# Designing a minibinder against Scomber ribonuclease P protein subunit p14

The target is ribonuclease P protein subunit p14, isoform X2, from Scomber.

Target sequence: MKSDNKKDEPAVFKRVVSKNASPYNYMKVSLVLEDESTRLTAIELKQFIITGLKSLYGEVGAALSFDLLKYDEDTLTAFLRVSSRGLVKLWSSLTLLGFYQNQACAFRVLQVSPFLLALTGNSRDLQLD

Starting binder: DQEYFLIPALEDKNGNQAIQYKDDDGIIYVMIVDKEGQVYTYELGKDEVLSKEEIEELMKELN

Predicted starting complex, target first:
Amino acid sequence: MKSDNKKDEPAVFKRVVSKNASPYNYMKVSLVLEDESTRLTAIELKQFIITGLKSLYGEVGAALSFDLLKYDEDTLTAFLRVSSRGLVKLWSSLTLLGFYQNQACAFRVLQVSPFLLALTGNSRDLQLD
Amino acid sequence: DQEYFLIPALEDKNGNQAIQYKDDDGIIYVMIVDKEGQVYTYELGKDEVLSKEEIEELMKELN
Repeated sequence: MKSDNKKDEPAVFKRVVSKNASPYNYMKVSLVLEDESTRLTAIELKQFIITGLKSLYGEVGAALSFDLLKYDEDTLTAFLRVSSRGLVKLWSSLTLLGFYQNQACAFRVLQVSPFLLALTGNSRDLQLD
Repeated sequence: DQEYFLIPALEDKNGNQAIQYKDDDGIIYVMIVDKEGQVYTYELGKDEVLSKEEIEELMKELN
């Protein structure tokens, strides 16, 4: 008798919904802060993310290359590009960042895709670069 | 727009990396990236969270 415990609910392990070999993946994220009036420049945001990478992965994390493709300082919404090999590390670091300058914060990862157009949702967002 | 994230970020001996996450509709996914950068995304189901051990087993099947 093989164990069919609660993990054998209808074949969920067999549903590969996506498979890709793109050298890059793109992330749409927003930063939510306790003080909603707080703003970060693009440089400050990138440095904050780097501190999270270093905190979780040390100097390997600090060396992870990612690009800030677009950033709206009013909504704190950013589009990031990262190598596919670095995607999990970047995502994990964003999720674990909980404080900015002694105030609580959270990154919301809104979308991840190997295709930049999927993150923008329409042709007008093509002006991001 | 509302997203909840469940993060057992894992890496195995073969260089596979995994992350488990939830979308706006409450559907749970596991994304696995292999050592060549190939990304596999698995849809699990609403609130159907895998344990660390179960995700590690899924990564072994890629090798």

Every structure and outcome here is a computer prediction, and none comes from an experiment.

## The binder's helix and fourth strand

With E54→R, the binder likely ranks below the starting design, our first baseline. E54 sits in the binder's helix without steady target contact, yet the variant cannot be placed reliably on the target. The contacts do not explain why.

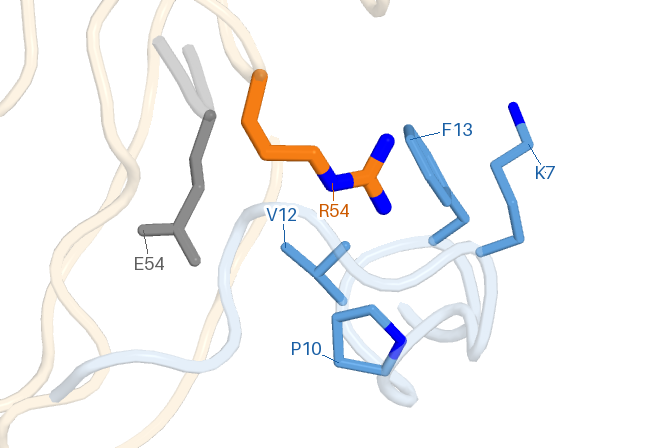
E54→R near target K7, P10, V12 and F13, with the old side chain gray, the new one orange and target residues blue. Only one of the repeated predictions is pictured each time, with dashes for its possible hydrogen bonds; the text counts only contacts that most of the models share.

Pairing V39→R with E48→K lowers predicted affinity. Binder V39, in the fourth strand, hydrogen-bonds backbone to backbone with target N20, while E48 lies in a loop with no lasting contact. The variant has no dependable pose. A long, charged arginine may disturb the strand pairing, but the two effects cannot be separated here.

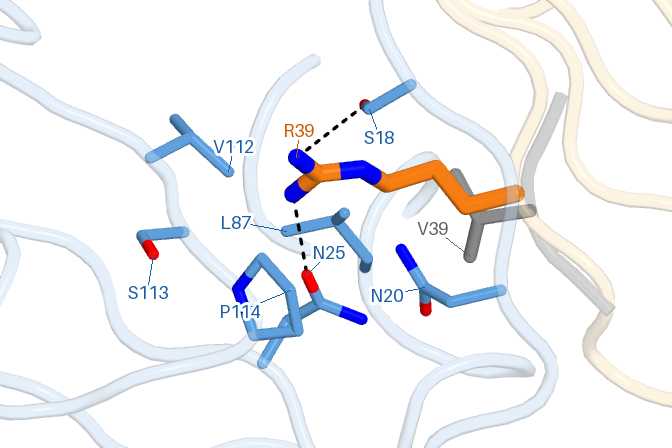
V39→R with target S18, N20, N25, L87 and V112.

The variant with D1→E and Y40→R looks neither better nor worse than the baseline. Either acid at the binder's N-terminus only grazes target R108. Binder R40 lies against target K19 as the tyrosine did, so that packing seems to survive even with like charges close together.

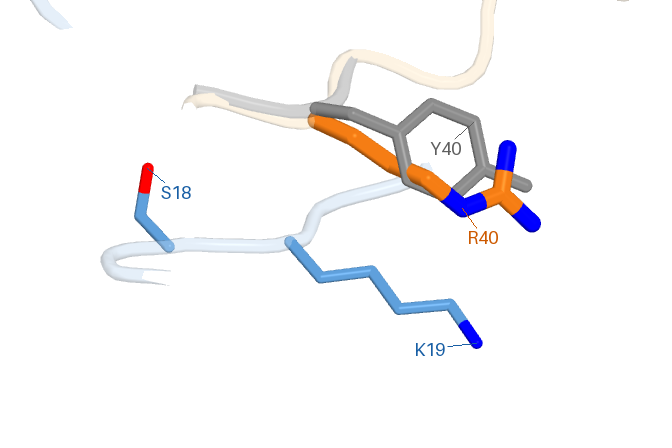
Y40→R beside target S18 and K19.

Adding Q38→V and L44→F is expected to tighten binding, and this variant becomes the baseline. At one end of the binder's fourth strand, valine keeps the glutamine's contacts with target K19 and A21 but gives up those with N20, including a hydrogen bond. At the other end, phenylalanine meets target F13, where leucine touched V12. Valine's preference for strands and the aromatic pairing could each help.

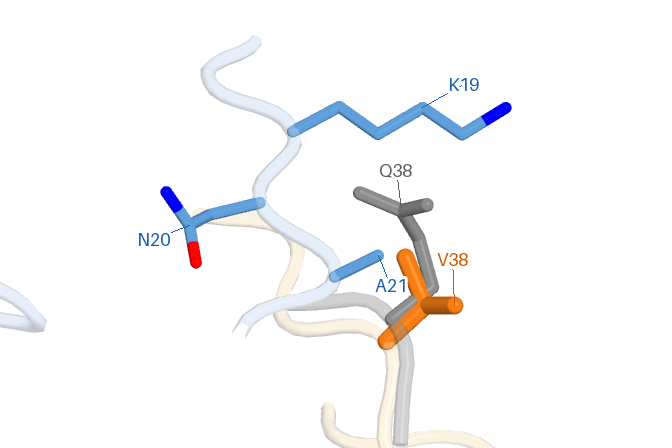
Q38→V beside target K19, N20 and A21.

## Acidic residues around the rim

With D1→E and E48→Y, the binder likely ranks alongside the baseline. Binder D1 now has a salt bridge to target R108, which E1 trades for contact with L110. The tyrosine settles against target V12, which E48 only brushed, and binder Y29 reaches target V17. Gains and losses may cancel.

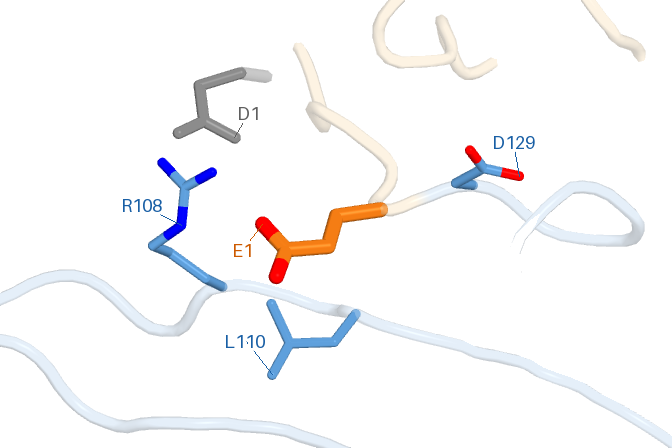
D1→E with target R108, L110 and D129, the old binder laid onto the new pose.

E11→D leaves predicted affinity where it was. Binder E11, in the first strand, just reaches target K89, and the shorter aspartate loses that touch at no apparent cost. Elsewhere, binder K35 gains a backbone hydrogen bond to target R85.

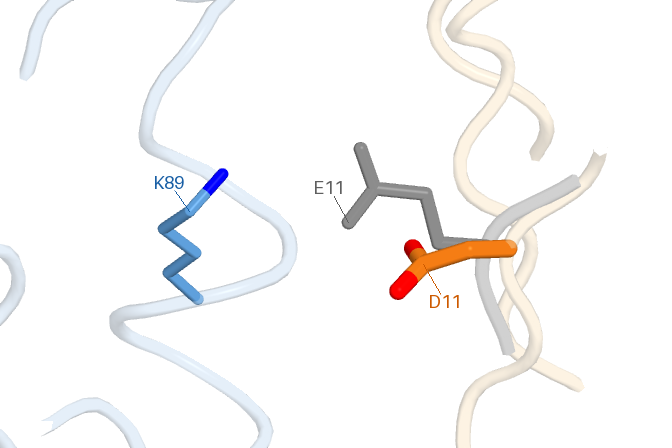
E11→D near target K89.

The variant with D1→E and E61→D looks no different in predicted binding. The binder's N-terminus loses its salt bridge to target R108, while D61 in the helix, previously out of contact, forms one with target K14. Binder Y42 and L58 also close against K14. The new contacts bring no net gain.

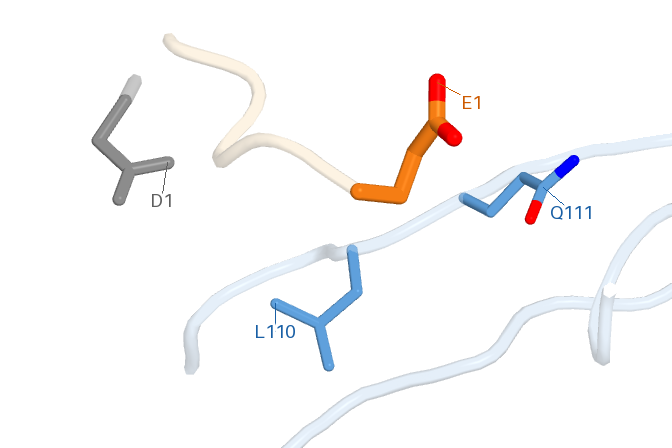
D1→E near target L110 and Q111, the old binder laid onto the new pose.

## The central strands and their loops

Adding I32→V and V38→D is expected to weaken binding. Binder position 32, in the third strand, has no steady target contact either way. D38 keeps target A21 but loses K19, forming no salt bridge with it, and binder K35 again bonds to target R85. Aspartate is a poor strand former with little greasy surface, which may explain the loss, though I32→V could also affect the fold.

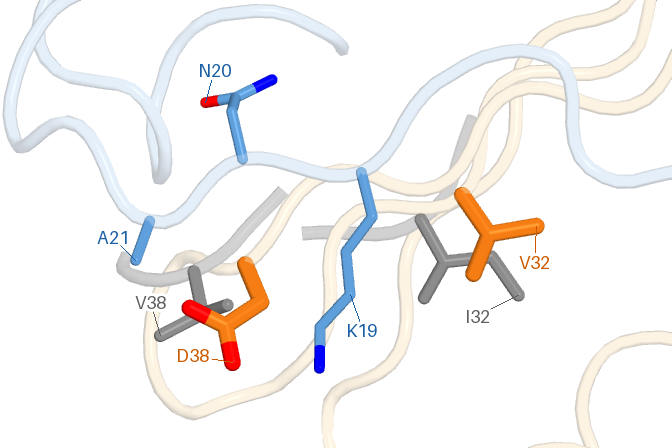
V38→D and I32→V, with target K19, N20 and A21.

With I19→V and Y21→I, the binder likely ranks far below the baseline. In the binder's second strand, I19 covers target V88 and W91, and Y21 also rests on W91. The variant has no reliable placement. Shrinking both side chains plausibly leaves this hydrophobic patch on the target's helix poorly covered.

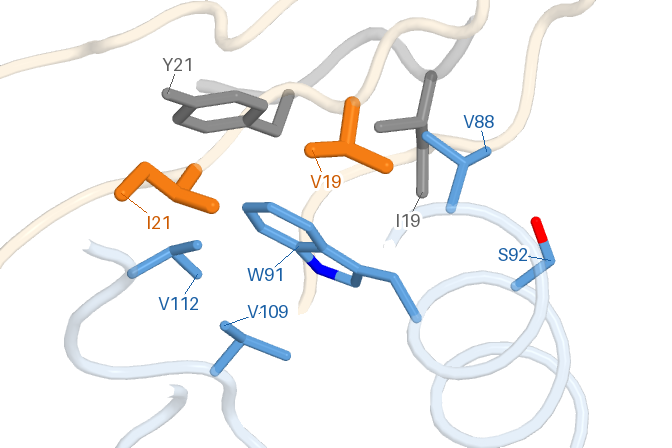
I19→V and Y21→I with target V88, W91, S92, V109 and V112.

Predicted affinity holds with E48→K alone. The binder's loop loses its faint touch on target V12, while binder Y29 gains contact with target V17 and binder K35 with target R85. This tolerance points to V39→R as the likelier cause of the earlier loss, although the baseline has since changed.

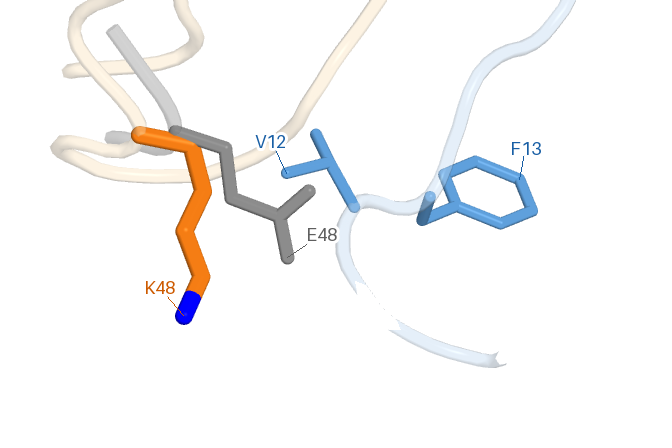
E48→K near target V12 and F13.

The Y21→P variant looks like a worse binder than the baseline. Proline still touches target W91, but binder M31 loses target L87. Proline has neither the broad aromatic face nor the backbone NH of tyrosine, so it may both cover less and distort the sheet.

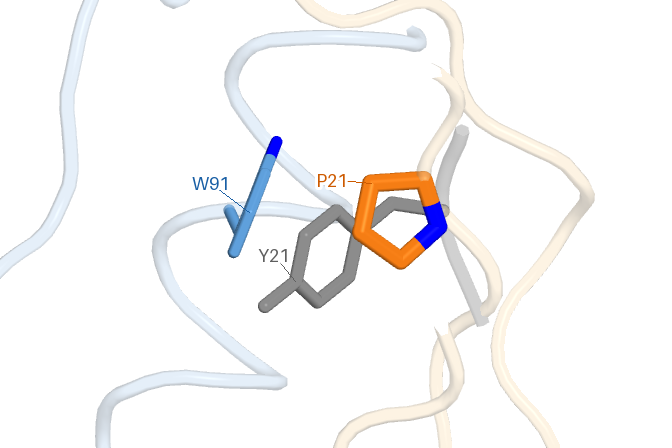
Y21→P against target W91.

Adding G37→Y and V38→L should make modelled binding much weaker. Binder G37 lies in light contact with target N20, S22, S84 and R85, and V38 sits against target K19 and A21. No trustworthy pose emerges. There may be no room for a ring at the glycine, though the leucine could share the blame.

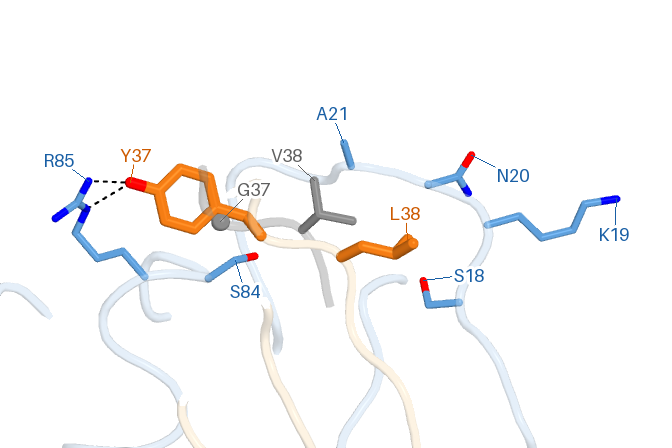
G37→Y and V38→L among target S18, K19, N20, A21, S84 and R85.

## Facing the target's helix and strand edge

With E11→K and Y21→W, the binder likely ranks far below the baseline. The mutations put a positive charge near target K89 and a larger ring against target W91, and the complex is no longer modelled with confidence. Repulsion and crowding are both possible.

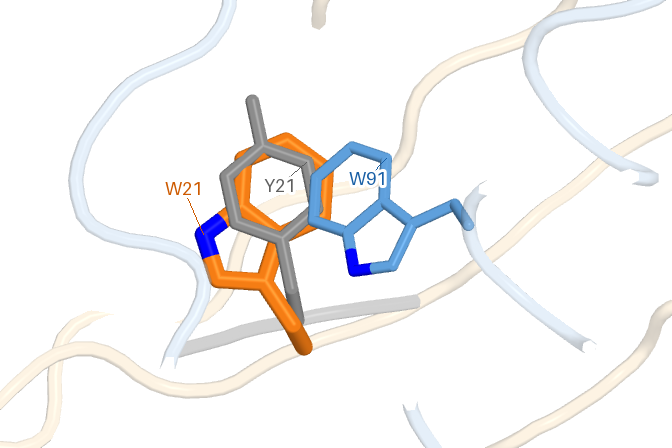
Y21→W beside target W91.

Combining E11→K with E36→Y sharply lowers predicted affinity, again leaving the pose uncertain. Binder E36, in a loop, skims target R85, so the variant removes acids beside both K89 and R85. E11→K is common to this variant and the previous one, which makes it suspect, but it is never tested alone.

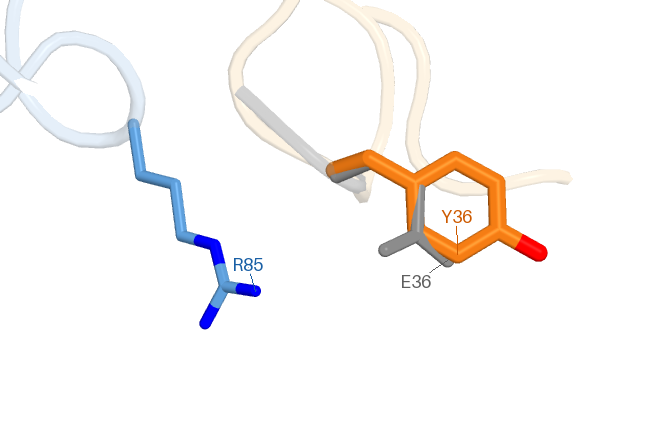
E36→Y near target R85.

The variant with Q17→R and E43→W looks like a far worse binder. Binder Q17 hydrogen-bonds to target K89 and the backbone of R85, and rests on V88. Binder E43 pairs its backbone with target R15. The variant finds no convincing pose, perhaps because both mutations make this basic surface face a more positive, bulkier partner.

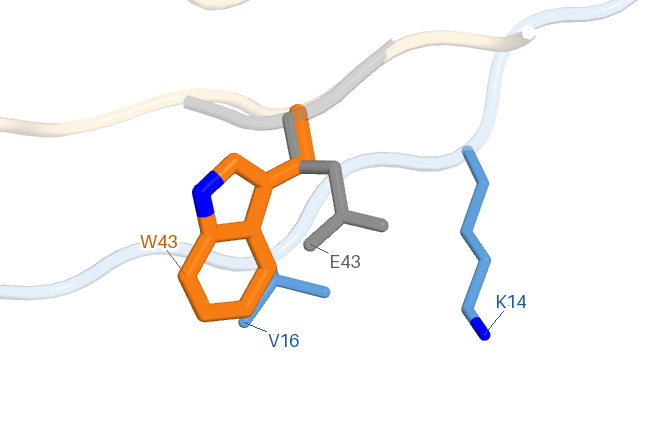
E43→W near target K14 and V16, the variant laid onto the earlier design's pose.

## The binder's first strand and the sheet's margins

Adding P8→M and G26→D is expected to make binding much tighter, and both carry forward into a new baseline. Neither position, in the binder's first and third strands, contacts the target steadily before or after. Elsewhere, binder D1 and E3 gain salt bridges to target K28 and R108 respectively, while binder M31 leaves target W91. The benefit is presumably indirect: replacing a strand proline or a flexible glycine could steady the sheet, but neither mutation is isolated.

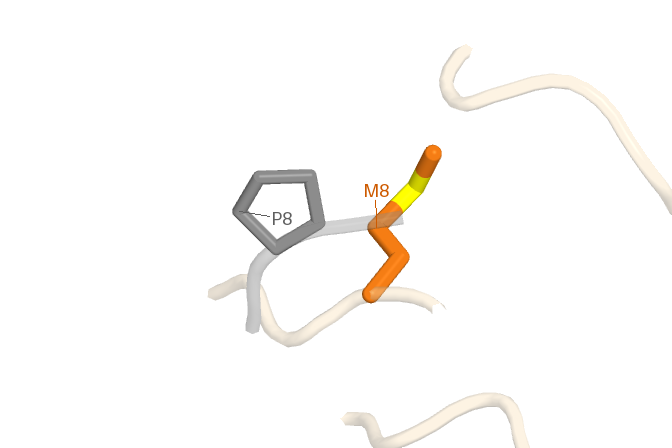
P8→M with no target residue close enough to draw, the old binder laid onto the new pose.

With L6→S, the binder likely ranks above the baseline and replaces it. Binder L6, in the first strand, lay against target W91 and T95, whereas serine hydrogen-bonds to T95. The gain comes despite losing that packing and the bridge from binder D1 to target K28. A small polar group appears to suit this edge of the hydrophobic patch.

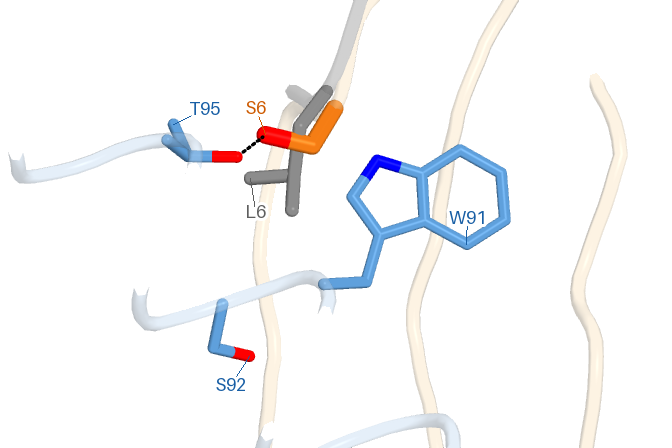
L6→S with target W91, S92 and T95.

E48→W retains the baseline's predicted affinity. The glutamate brushed target A11 and V12, while the tryptophan leans on target E9, and binder K35 loses its bond to target R85. This loop position seems indifferent to both size and charge.

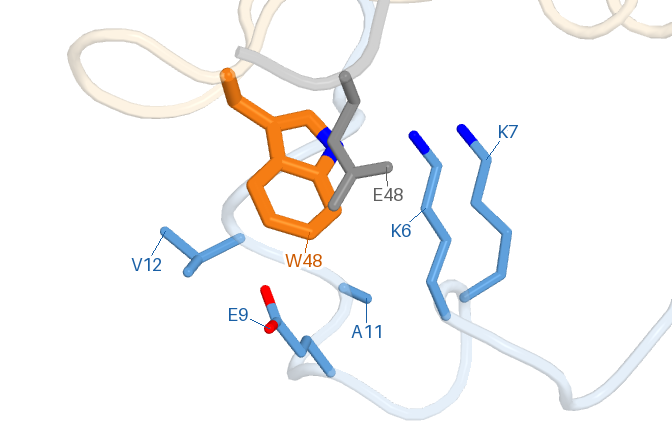
E48→W with target K6, K7, E9, A11 and V12.

The variant with T41→V and K46→T looks neither better nor worse. In the binder's fourth strand, V41 keeps the backbone pairing with target S18 but loses the threonine's contacts with V17. T46, in a loop, gives up a slight touch on target A11, and binder D1 regains target K28. These shifts are tolerated but not kept.

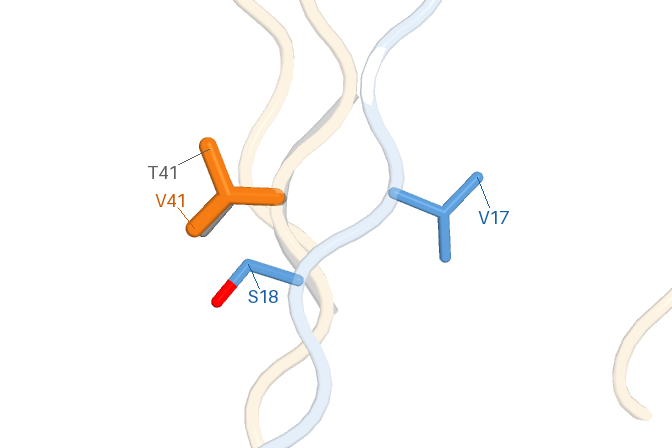
T41→V beside target V17 and S18.

## What this target wants

The best design carries L6→S, P8→M, G26→D, Q38→V and L44→F. It is predicted to bind far better than the start, with a confidently modelled interface.

Final binder: DQEYFSIMALEDKNGNQAIQYKDDDDIIYVMIVDKEGVVYTYEFGKDEVLSKEEIEELMKELN

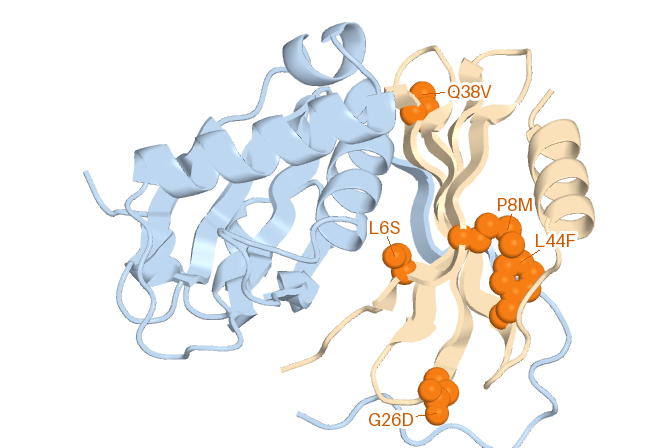
The final complex, with the target pale blue, the binder pale orange and side chains that differ from the start as orange spheres.

The predictions favor a binder strand that pairs with the target's strand from R15 to N20, using the backbones of binder V39, T41 and E43. Compact V38 and aromatic F44 flank that pairing, though they were only tested together, and binder Y42 lies over target K14 and V16.

On the target's helix, the predictions favor hydrophobic cover from binder I19 and Y21 over target V88 and W91, supported by binder Y4 on target W91 and binder M31 on target L87. Polar partners sit at the margins: binder Q17 for target R85 and K89, and binder S6 for target T95. Binder acids E3, E11, E43 and E61 meet target R108, K89, R15 and K14 respectively, although individual rim salt bridges seem exchangeable. Away from the interface, the M8 and D26 pair brings the largest predicted gain.

The predictions disfavor proline at binder position 21 and arginine at 54. On the weaker evidence of paired mutations, they also argue against shrinking 19 and 21, bulk at 37, aspartate at 38, and positive charge at 11, 17 or 39. Positions 1 and 48 accept substitutions with little predicted effect.